Sequence changes in an antibody against a Bacteroidota HMA domain

The binder, an antibody Fv, covers a stretch of beta strands and the neighbouring loops on an HMA domain-containing protein from Bacteroidota. The strands present isoleucines, valines and an arginine, while the loops are rich in aspartate and glutamate. All structures and outcomes here come from comparing computer predictions, and none is measured.

Target sequence: MTPIIEIFQTNVDSESIAQTILTEINNLFPELVVNFDLEDCDRILRLVTPSYDFVPKVSAILVDSGYQCEVLPDDISY

Starting Fv: VH: QVQLQESGPGLVKPSETLSLTCSISGVSISDYQWSWIRQSPGKGLEWIGYIYSGGSTYYNPSLKSRLTISVDTSKNQFSLKITSVTAADTAVYYCASGPWITTWRIQYWGQGTPVTVSS VL: EIVLTQSPATLSVSPGGRASLSCRASQSVRRFLSWYQQKPGQAPRLVIYGASRRATDISPRFSGSRSGTDFNLTISRMQSGDFAVYFCQQSLGLPYTFGQGTKLEIK

The two are predicted to dock like this:
Amino acid sequence: MTPIIEIFQTNVDSESIAQTILTEINNLFPELVVNFDLEDCDRILRLVTPSYDFVPKVSAILVDSGYQCEVLPDDISY
Amino acid sequence: QVQLQESGPGLVKPSETLSLTCSISGVSISDYQWSWIRQSPGKGLEWIGYIYSGGSTYYNPSLKSRLTISVDTSKNQFSLKITSVTAADTAVYYCASGPWITTWRIQYWGQGTPVTVSS
Amino acid sequence: EIVLTQSPATLSVSPGGRASLSCRASQSVRRFLSWYQQKPGQAPRLVIYGASRRATDISPRFSGSRSGTDFNLTISRMQSGDFAVYFCQQSLGLPYTFGQGTKLEIK
Repeated sequence: MTPIIEIFQTNVDSESIAQTILTEINNLFPELVVNFDLEDCDRILRLVTPSYDFVPKVSAILVDSGYQCEVLPDDISY
Repeated sequence: QVQLQESGPGLVKPSETLSLTCSISGVSISDYQWSWIRQSPGKGLEWIGYIYSGGSTYYNPSLKSRLTISVDTSKNQFSLKITSVTAADTAVYYCASGPWITTWRIQYWGQGTPVTVSS
Repeated sequence: EIVLTQSPATLSVSPGGRASLSCRASQSVRRFLSWYQQKPGQAPRLVIYGASRRATDISPRFSGSRSGTDFNLTISRMQSGDFAVYFCQQSLGLPYTFGQGTKLEIK
């Protein structure tokens, strides 16, 4: 019963685009919680999901809409 | 400008239900994630749960069986109910939110409303 | 749940001095850590988010830093309005959690 949290870097840079993407994700997958942080240097999309199966499905929505969406690497200092 | 204000009874008897409302102005309730947070002298700040646009909720597991967070979009309000309260639920209760594009930080806070659970 | 441990519990600093407050997370929260200032009788106020980014209208005298799971808030040239209780808060893992607070008081 512990949700999985996944963090994506994106190139989404406007609130109206972000809202459109969030609405599409919520319509397709109402069990997910998704939020952007557009002030972050990676323009992060945060996903709370019951299953890793949703990770590629969410990234595909952004990619199919013409935006970059890559899982951020685990928190490993470089 | 976004403003949040808590309202509800300041005194609740043990075993009864704590019920609070947060009134929101300056933004549509549908556009943000909204949280309840409480603060007690012994336990500090405790995040209670949130309601997300679209209706999804998450409740802190320590309270989850007793919690309900709901929204009334027509009144631009969201609410908290905690059933079967005890003295451990005595705290100052805050409603809170941030801009929906930066939802994991708590940008906007209400003023806080003290609730005492006592016979 | 992710535990945030703040130290010290109380820190005394002279006006004009420099304060450094510590927050340690029990596991990685990446950069998703915020700092809040709270004065008596008031709600907390966001000062730092994303480990090191200042919130709107926060003086550059406030800075945040991260080393692994250790986070610091530094306040330089302490002013009277800076003496308050400070809390860290993580927003990576549910449930979101707060540190127990550090009271920053006049020496």

H: and L: mark the binder's heavy and light chains, and residues without a prefix belong to the target. Numbering is sequential along each chain. Each candidate is compared with the parent sequence, the best design up to that point.

1. Would the H:D31E candidate be predicted to bind the target less well than the parent sequence? Result: Yes, less well. H:D31, in CDR-H1, only grazes Q19. Glutamate keeps the charge and adds a methylene group, yet the candidate cannot be placed reliably on the target. So faint an original contact does not explain the drop.

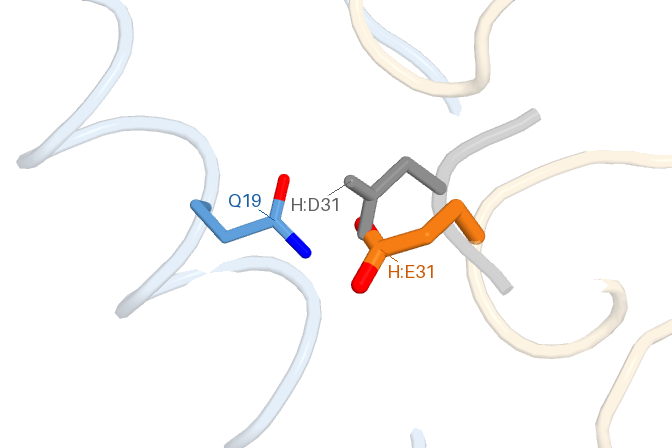
H:D31E beside target Q19, with the old side chain in gray, the new one in orange and target residues in blue. These views use one predicted model apiece and draw its polar contacts as dashes; only those that persist from model to model count as bonds in the text.

2. Is H:Y52F/H:T103Y a predicted upgrade? Result: No, a downgrade. H:Y52, in CDR-H2, lies against V33 and V34 and hydrogen bonds to the V34 backbone, while H:T103, in CDR-H3, only brushes N35 and F36. The candidate has no dependable modelled position. Phenylalanine lacks the tyrosine hydroxyl, so a lost hydrogen bond is a plausible cause, though the two swaps are not separated.

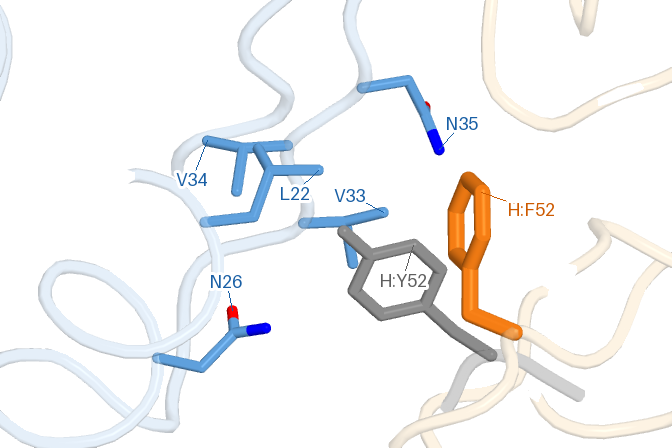
H:Y52F with target L22, N26, V33, V34 and N35.

3. I'm deciding whether to order the L:Y49N candidate. Is it expected to bind better or worse than the parent sequence? Result: Better; predicted binding improves, and this becomes the parent sequence. The framework tyrosine hydrogen bonds to E39, whereas the smaller asparagine just reaches D37. L:R30 gains contact with L72 but loses its salt bridge to D74, H:I101 leaves E15, and H:W104 leaves I44. The local contacts do not explain the gain; removing a bulky ring may let CDR-H3 settle differently.

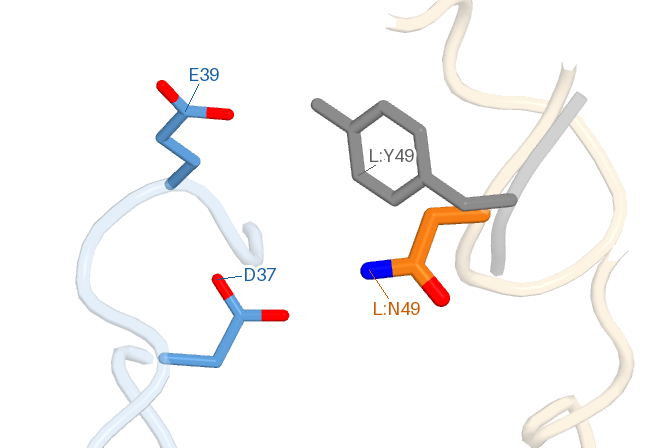
L:Y49N with target D37 and E39.

4. Would H:G98D/H:T103Y weaken predicted binding? Result: No, it would strengthen it, and both swaps are carried forward. Neither glycine nor aspartate at H:98, in CDR-H3, keeps a lasting contact with the target. In this parent H:T103 rests against the helix residue E15, as does the tyrosine that replaces it. L:R53 loses its salt bridge to D40, and L:Y96 no longer leans on R46. A broader ring against E15 or a less flexible loop could help, but neither swap can be credited alone.

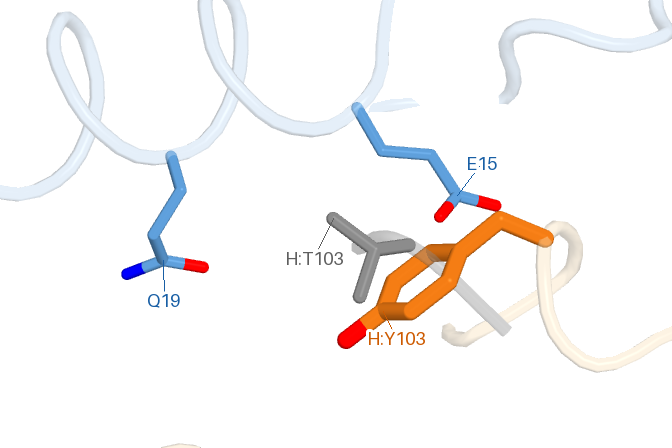
H:T103Y with target E15 and Q19.

5. Does H:Y103W/L:R53N count as an upgrade in the predictions? Result: No, a large downgrade. In the parent, H:Y103 meets E15, and L:R53, in CDR-L2, lies along E39 and forms salt bridges with D37 and E39. The candidate yields no trustworthy complex. Neutral asparagine cannot supply the charge that suits this acidic patch, which is a likely cost, although the bulkier tryptophan may also contribute.

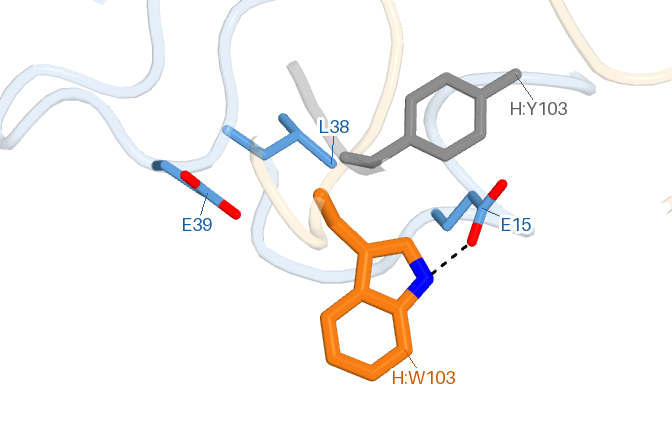
H:Y103W with target E15, L38 and E39.

6. Suppose I order H:W100F. Should I expect better or worse binding than from the parent sequence? Result: Worse; predicted binding drops. H:W100, in CDR-H3, touches E15 and L22 in the starting model, but in this parent it spreads across N35, F36, D37, I44 and R46. Phenylalanine only skims N35 and R46. The smaller ring seems a poorer fit for this broad patch of strands.

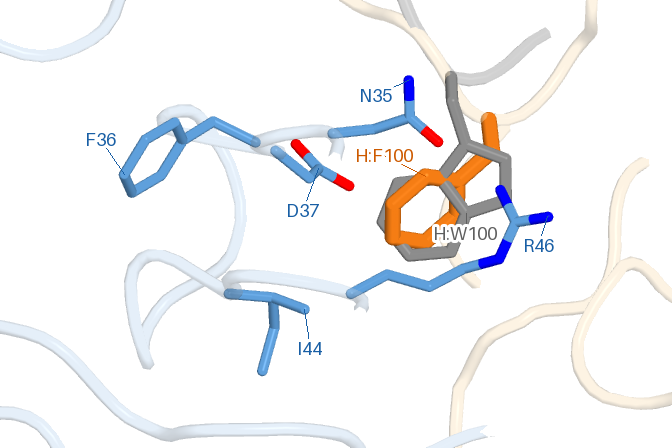
H:W100F with target N35, F36, D37, I44 and R46.

7. Would H:Y52L/H:Y103F/L:S91F be expected to bind less well than the parent sequence? Result: Yes, less well. H:Y52 nestles against N26 and V33 and hydrogen bonds to N26 and the V34 backbone; leucine keeps only glancing contact with N26 and L32. H:F103 retains E15 and adds S14 and L38, while L:91, in CDR-L3, grazes R46 as either residue. L:R53 regains D40 and L:L92 gains a backbone hydrogen bond to R46, but H:Y58 leaves P3 and L:L94 leaves I5. As in candidate 2, losing the H:52 tyrosine is a reasonable suspect, without being isolated.

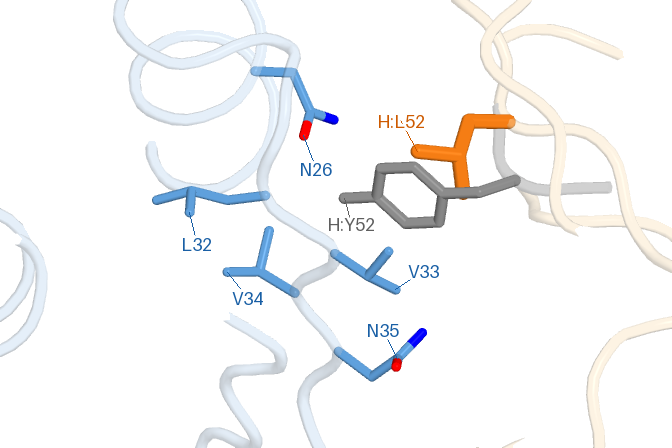
H:Y52L with target N26, L32, V33, V34 and N35.

8. Is L:S91Y an upgrade, as modelled? Result: Yes, an upgrade, and it joins the parent sequence. Serine and tyrosine both make only marginal contact with R46, so target contacts do not account for the improvement. The ring might fill space among the binder's own loops and steady them.

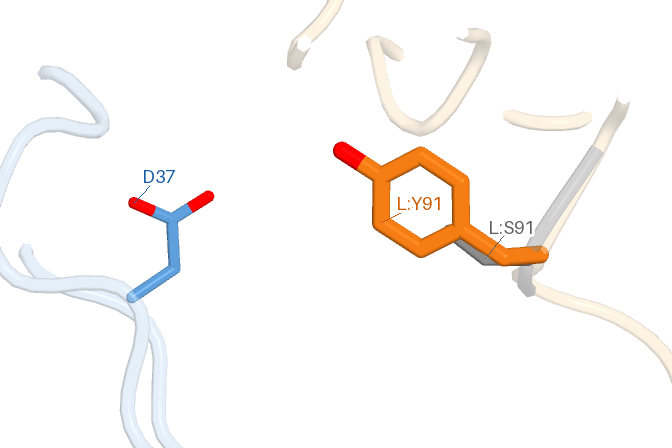
L:S91Y with target D37.

9. I'm considering an order for H:W100F on the parent that now carries L:Y91. Is it expected to bind better or worse? Result: Much worse; predicted binding drops sharply. Here phenylalanine keeps the tryptophan's contacts with N35, D37, I44 and R46 and adds F36. H:T102 gains L38, and L:R30 gains I7 and a salt bridge to D74, while L:R53 loses its salt bridge to E39. Touching the same residues need not mean fitting them equally well. Together with candidate 6, this suggests that the site prefers tryptophan's larger ring system.

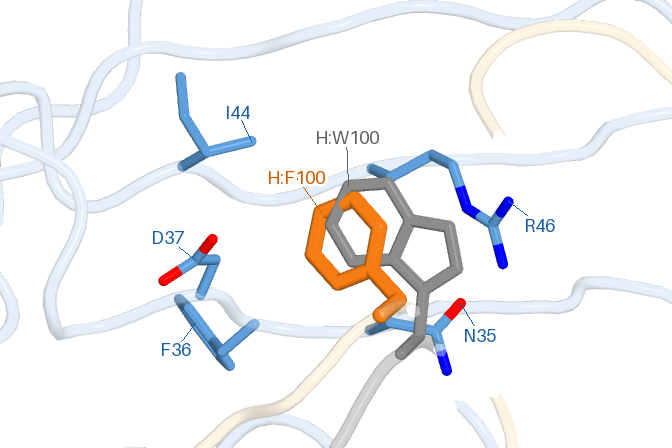
H:W100F with target N35, F36, D37, I44 and R46.

10. Would L:S28L/L:R53A lower predicted binding relative to the parent sequence? Result: Yes, by a wide margin. L:S28, in CDR-L1, hydrogen bonds to D75, and L:R53 pairs with D37 and E39. Neither replacement side chain can make such polar contacts, and the model finds no convincing placement. This echoes candidate 5 in pointing to L:R53, though both swaps may share the cost.

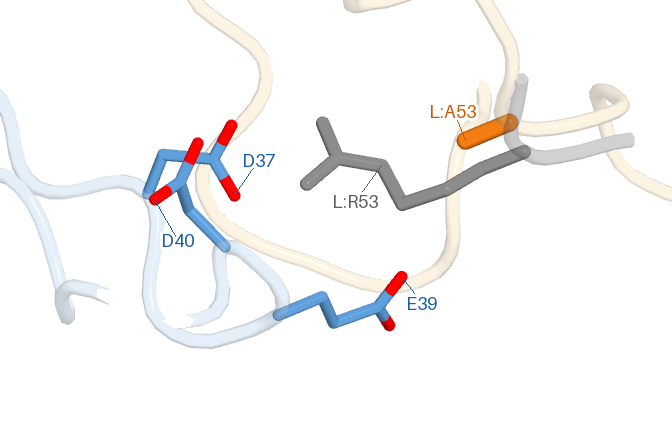
L:R53A with target D37, E39 and D40.

11. Is H:Y103F/L:R30F expected to be an upgrade? Result: No, a steep downgrade. H:F103 keeps E15 and adds L38. L:R30, in CDR-L1, rests on L72 and D75 and hydrogen bonds to the P73 backbone; phenylalanine touches I7, L72, D74 and D75 but loses that bond. L:F32 gains I7, and the salt bridge from L:R53 to E39 disappears. An uncharged ring probably suits the target's acidic tail less well than arginine, although H:Y103F could also matter.

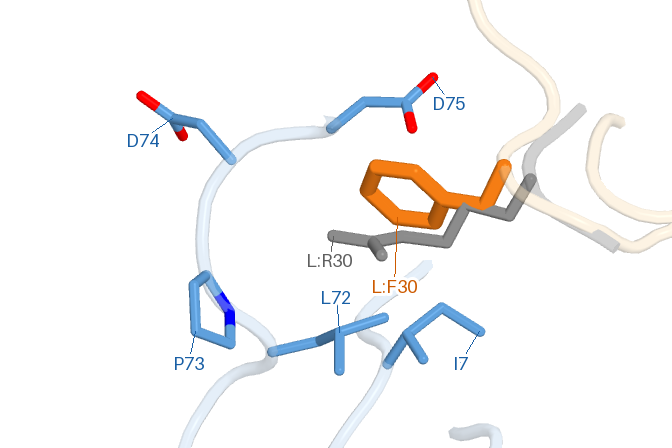
L:R30F with target I7, L72, P73, D74 and D75.

12. If I order L:R53Y/L:Y91R, is binding likely to be better or worse than with the parent sequence? Result: Far worse in the prediction. Tyrosine at L:53 gives up the salt bridges to D37 and E39 and merely brushes C41. L:R91 trades the tyrosine's faint contact with R46 for a salt bridge to D37. L:F32 gains I7, while L:R30 loses D75. Reaching D37 from another position apparently does not make up for the native arginine and the L:91 ring.

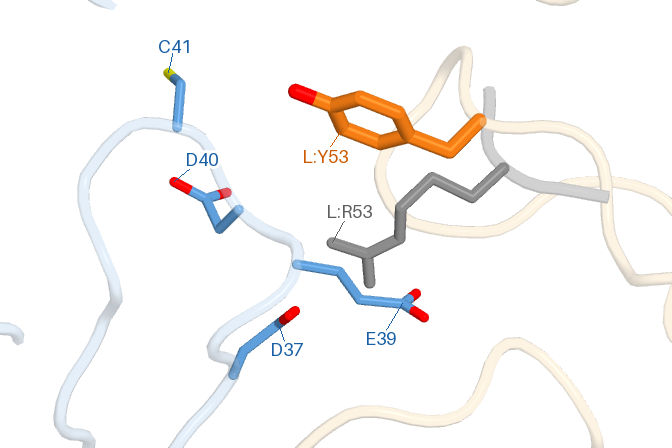
L:R53Y with target D37, E39, D40 and C41.

13. Would L:R30Y/L:Y91S be predicted to bind less well than the parent sequence? Result: Yes, much less well. The first swap removes the arginine that meets L72, D75 and the P73 backbone. The second replaces a tyrosine that grazes R46, undoing the gain from candidate 8. No reliable complex emerges, so the new contacts are unknown, and both swaps may contribute.

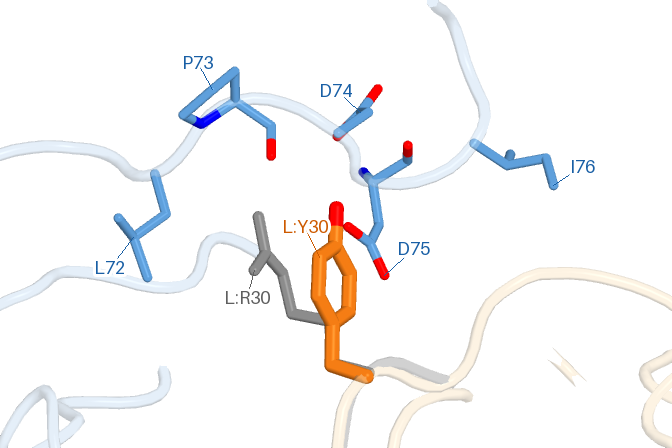
L:R30Y, laid onto the parent's pose, with target L72, P73, D74, D75 and I76.

14. Is L:R30Y on its own a predicted upgrade? Result: No, a major downgrade. Tyrosine stays against L72 and hydrogen bonds to D42, but loses D75 and the bond to the P73 backbone. L:F32 gains I7, while H:S56 loses its hydrogen bond to the P30 backbone and L:R53 its salt bridge to E39. This candidate isolates L:30. Since phenylalanine also fares badly in candidate 11, the site appears to favor a flexible, positive side chain over an aromatic one.

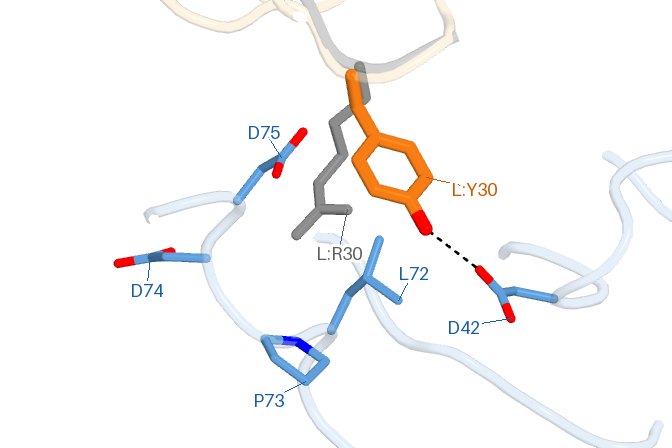
L:R30Y with target D42, L72, P73, D74 and D75.

15. I'm weighing an order for H:S56L/H:W104K/L:F32L. Is it expected to bind better or worse than the parent sequence? Result: Better; predicted binding improves, and all three swaps are kept. At H:56, in CDR-H2, a hydrogen bond to the P30 backbone gives way to leucine lying against E31 and V33. H:W104, in CDR-H3, only grazes E15 in this parent, and lysine makes no persistent contact. L:32, in CDR-L1, touches I44 as either residue. H:W100 gains F36, and L:R30 gains I7 and a salt bridge to D42. Nonpolar cover for V33 and extra positive charge facing an acidic target are plausible benefits, but the credit cannot be divided.

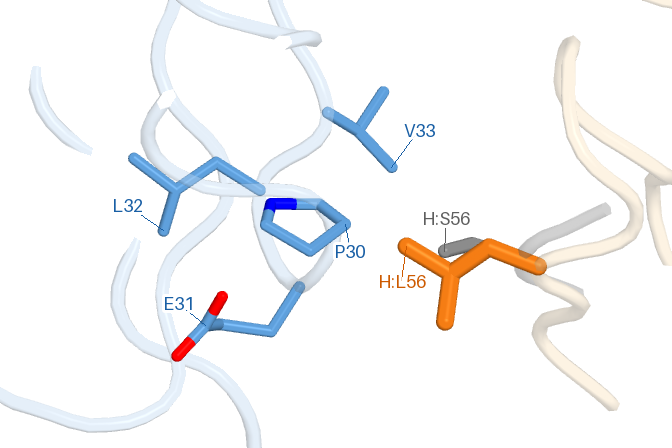
H:S56L with target P30, E31, L32 and V33.

16. Would L:S28G/L:L94K/L:Y96K be expected to bind less well than the parent sequence? Result: Yes, far less well. L:S28 now only brushes D75. In CDR-L3, L:L94 sits against I5 and V48, and L:Y96 hydrogen bonds to R46. The candidate's placement is too uncertain to show new contacts. One lysine would put charge on a nonpolar patch and the other would face a positive arginine, so both are plausible liabilities, though neither is tested alone.

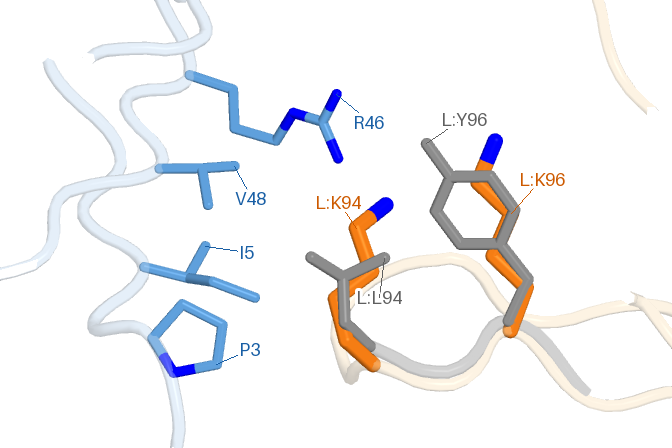
L:L94K and L:Y96K, laid onto the parent's pose, with target P3, I5, R46 and V48.

The best design overall is candidate 15, which carries H:S56L/H:G98D/H:T103Y/H:W104K/L:F32L/L:Y49N/L:S91Y. It is predicted to bind far better than the starting Fv, and its interface is modelled with confidence.

Final Fv: VH: QVQLQESGPGLVKPSETLSLTCSISGVSISDYQWSWIRQSPGKGLEWIGYIYSGGLTYYNPSLKSRLTISVDTSKNQFSLKITSVTAADTAVYYCASDPWITYKRIQYWGQGTPVTVSS VL: EIVLTQSPATLSVSPGGRASLSCRASQSVRRLLSWYQQKPGQAPRLVINGASRRATDISPRFSGSRSGTDFNLTISRMQSGDFAVYFCQQYLGLPYTFGQGTKLEIK

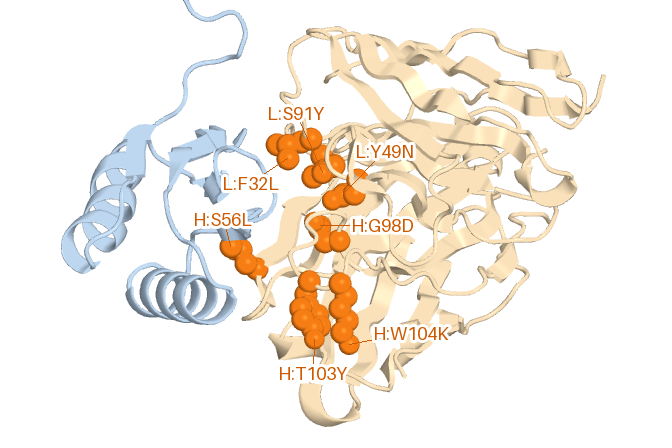
The whole final complex, with the target in pale blue, the binder in pale orange and side chains that differ from the start as orange spheres.

What does this target want from a binder? The predictions favor aromatic and nonpolar side chains over its strands. Tryptophan at H:100 covers N35, F36, I44 and R46. H:Y50, H:Y52 and H:L56 gather around V33, with H:Y52 also hydrogen bonding to N26 and the V34 backbone. Leucines at L:32, L:92 and L:94 meet I44, I7, I5 and V48, and L:Y96 offers R46 a neutral hydrogen-bond partner.

Around the acidic rim, the predictions favor arginine: L:R30 and L:R31 near D42, L:R53 at D37 and E39, H:R105 at E39 and L:R66 at D75. Of these, only L:R30 is tested alone, though every candidate that replaces L:R53 is predicted to bind far worse. Asparagine at L:49 and tyrosine at L:91 are each favored despite little direct contact, and H:Y103, against E15, arrives as part of a favorable pair.

The predictions argue against shrinking H:W100 to phenylalanine, putting an aromatic ring at L:30 or lengthening H:D31 to glutamate. Less directly, they warn against removing the charge at L:53, giving up the tyrosine at H:52 or placing lysines against I5, V48 and R46.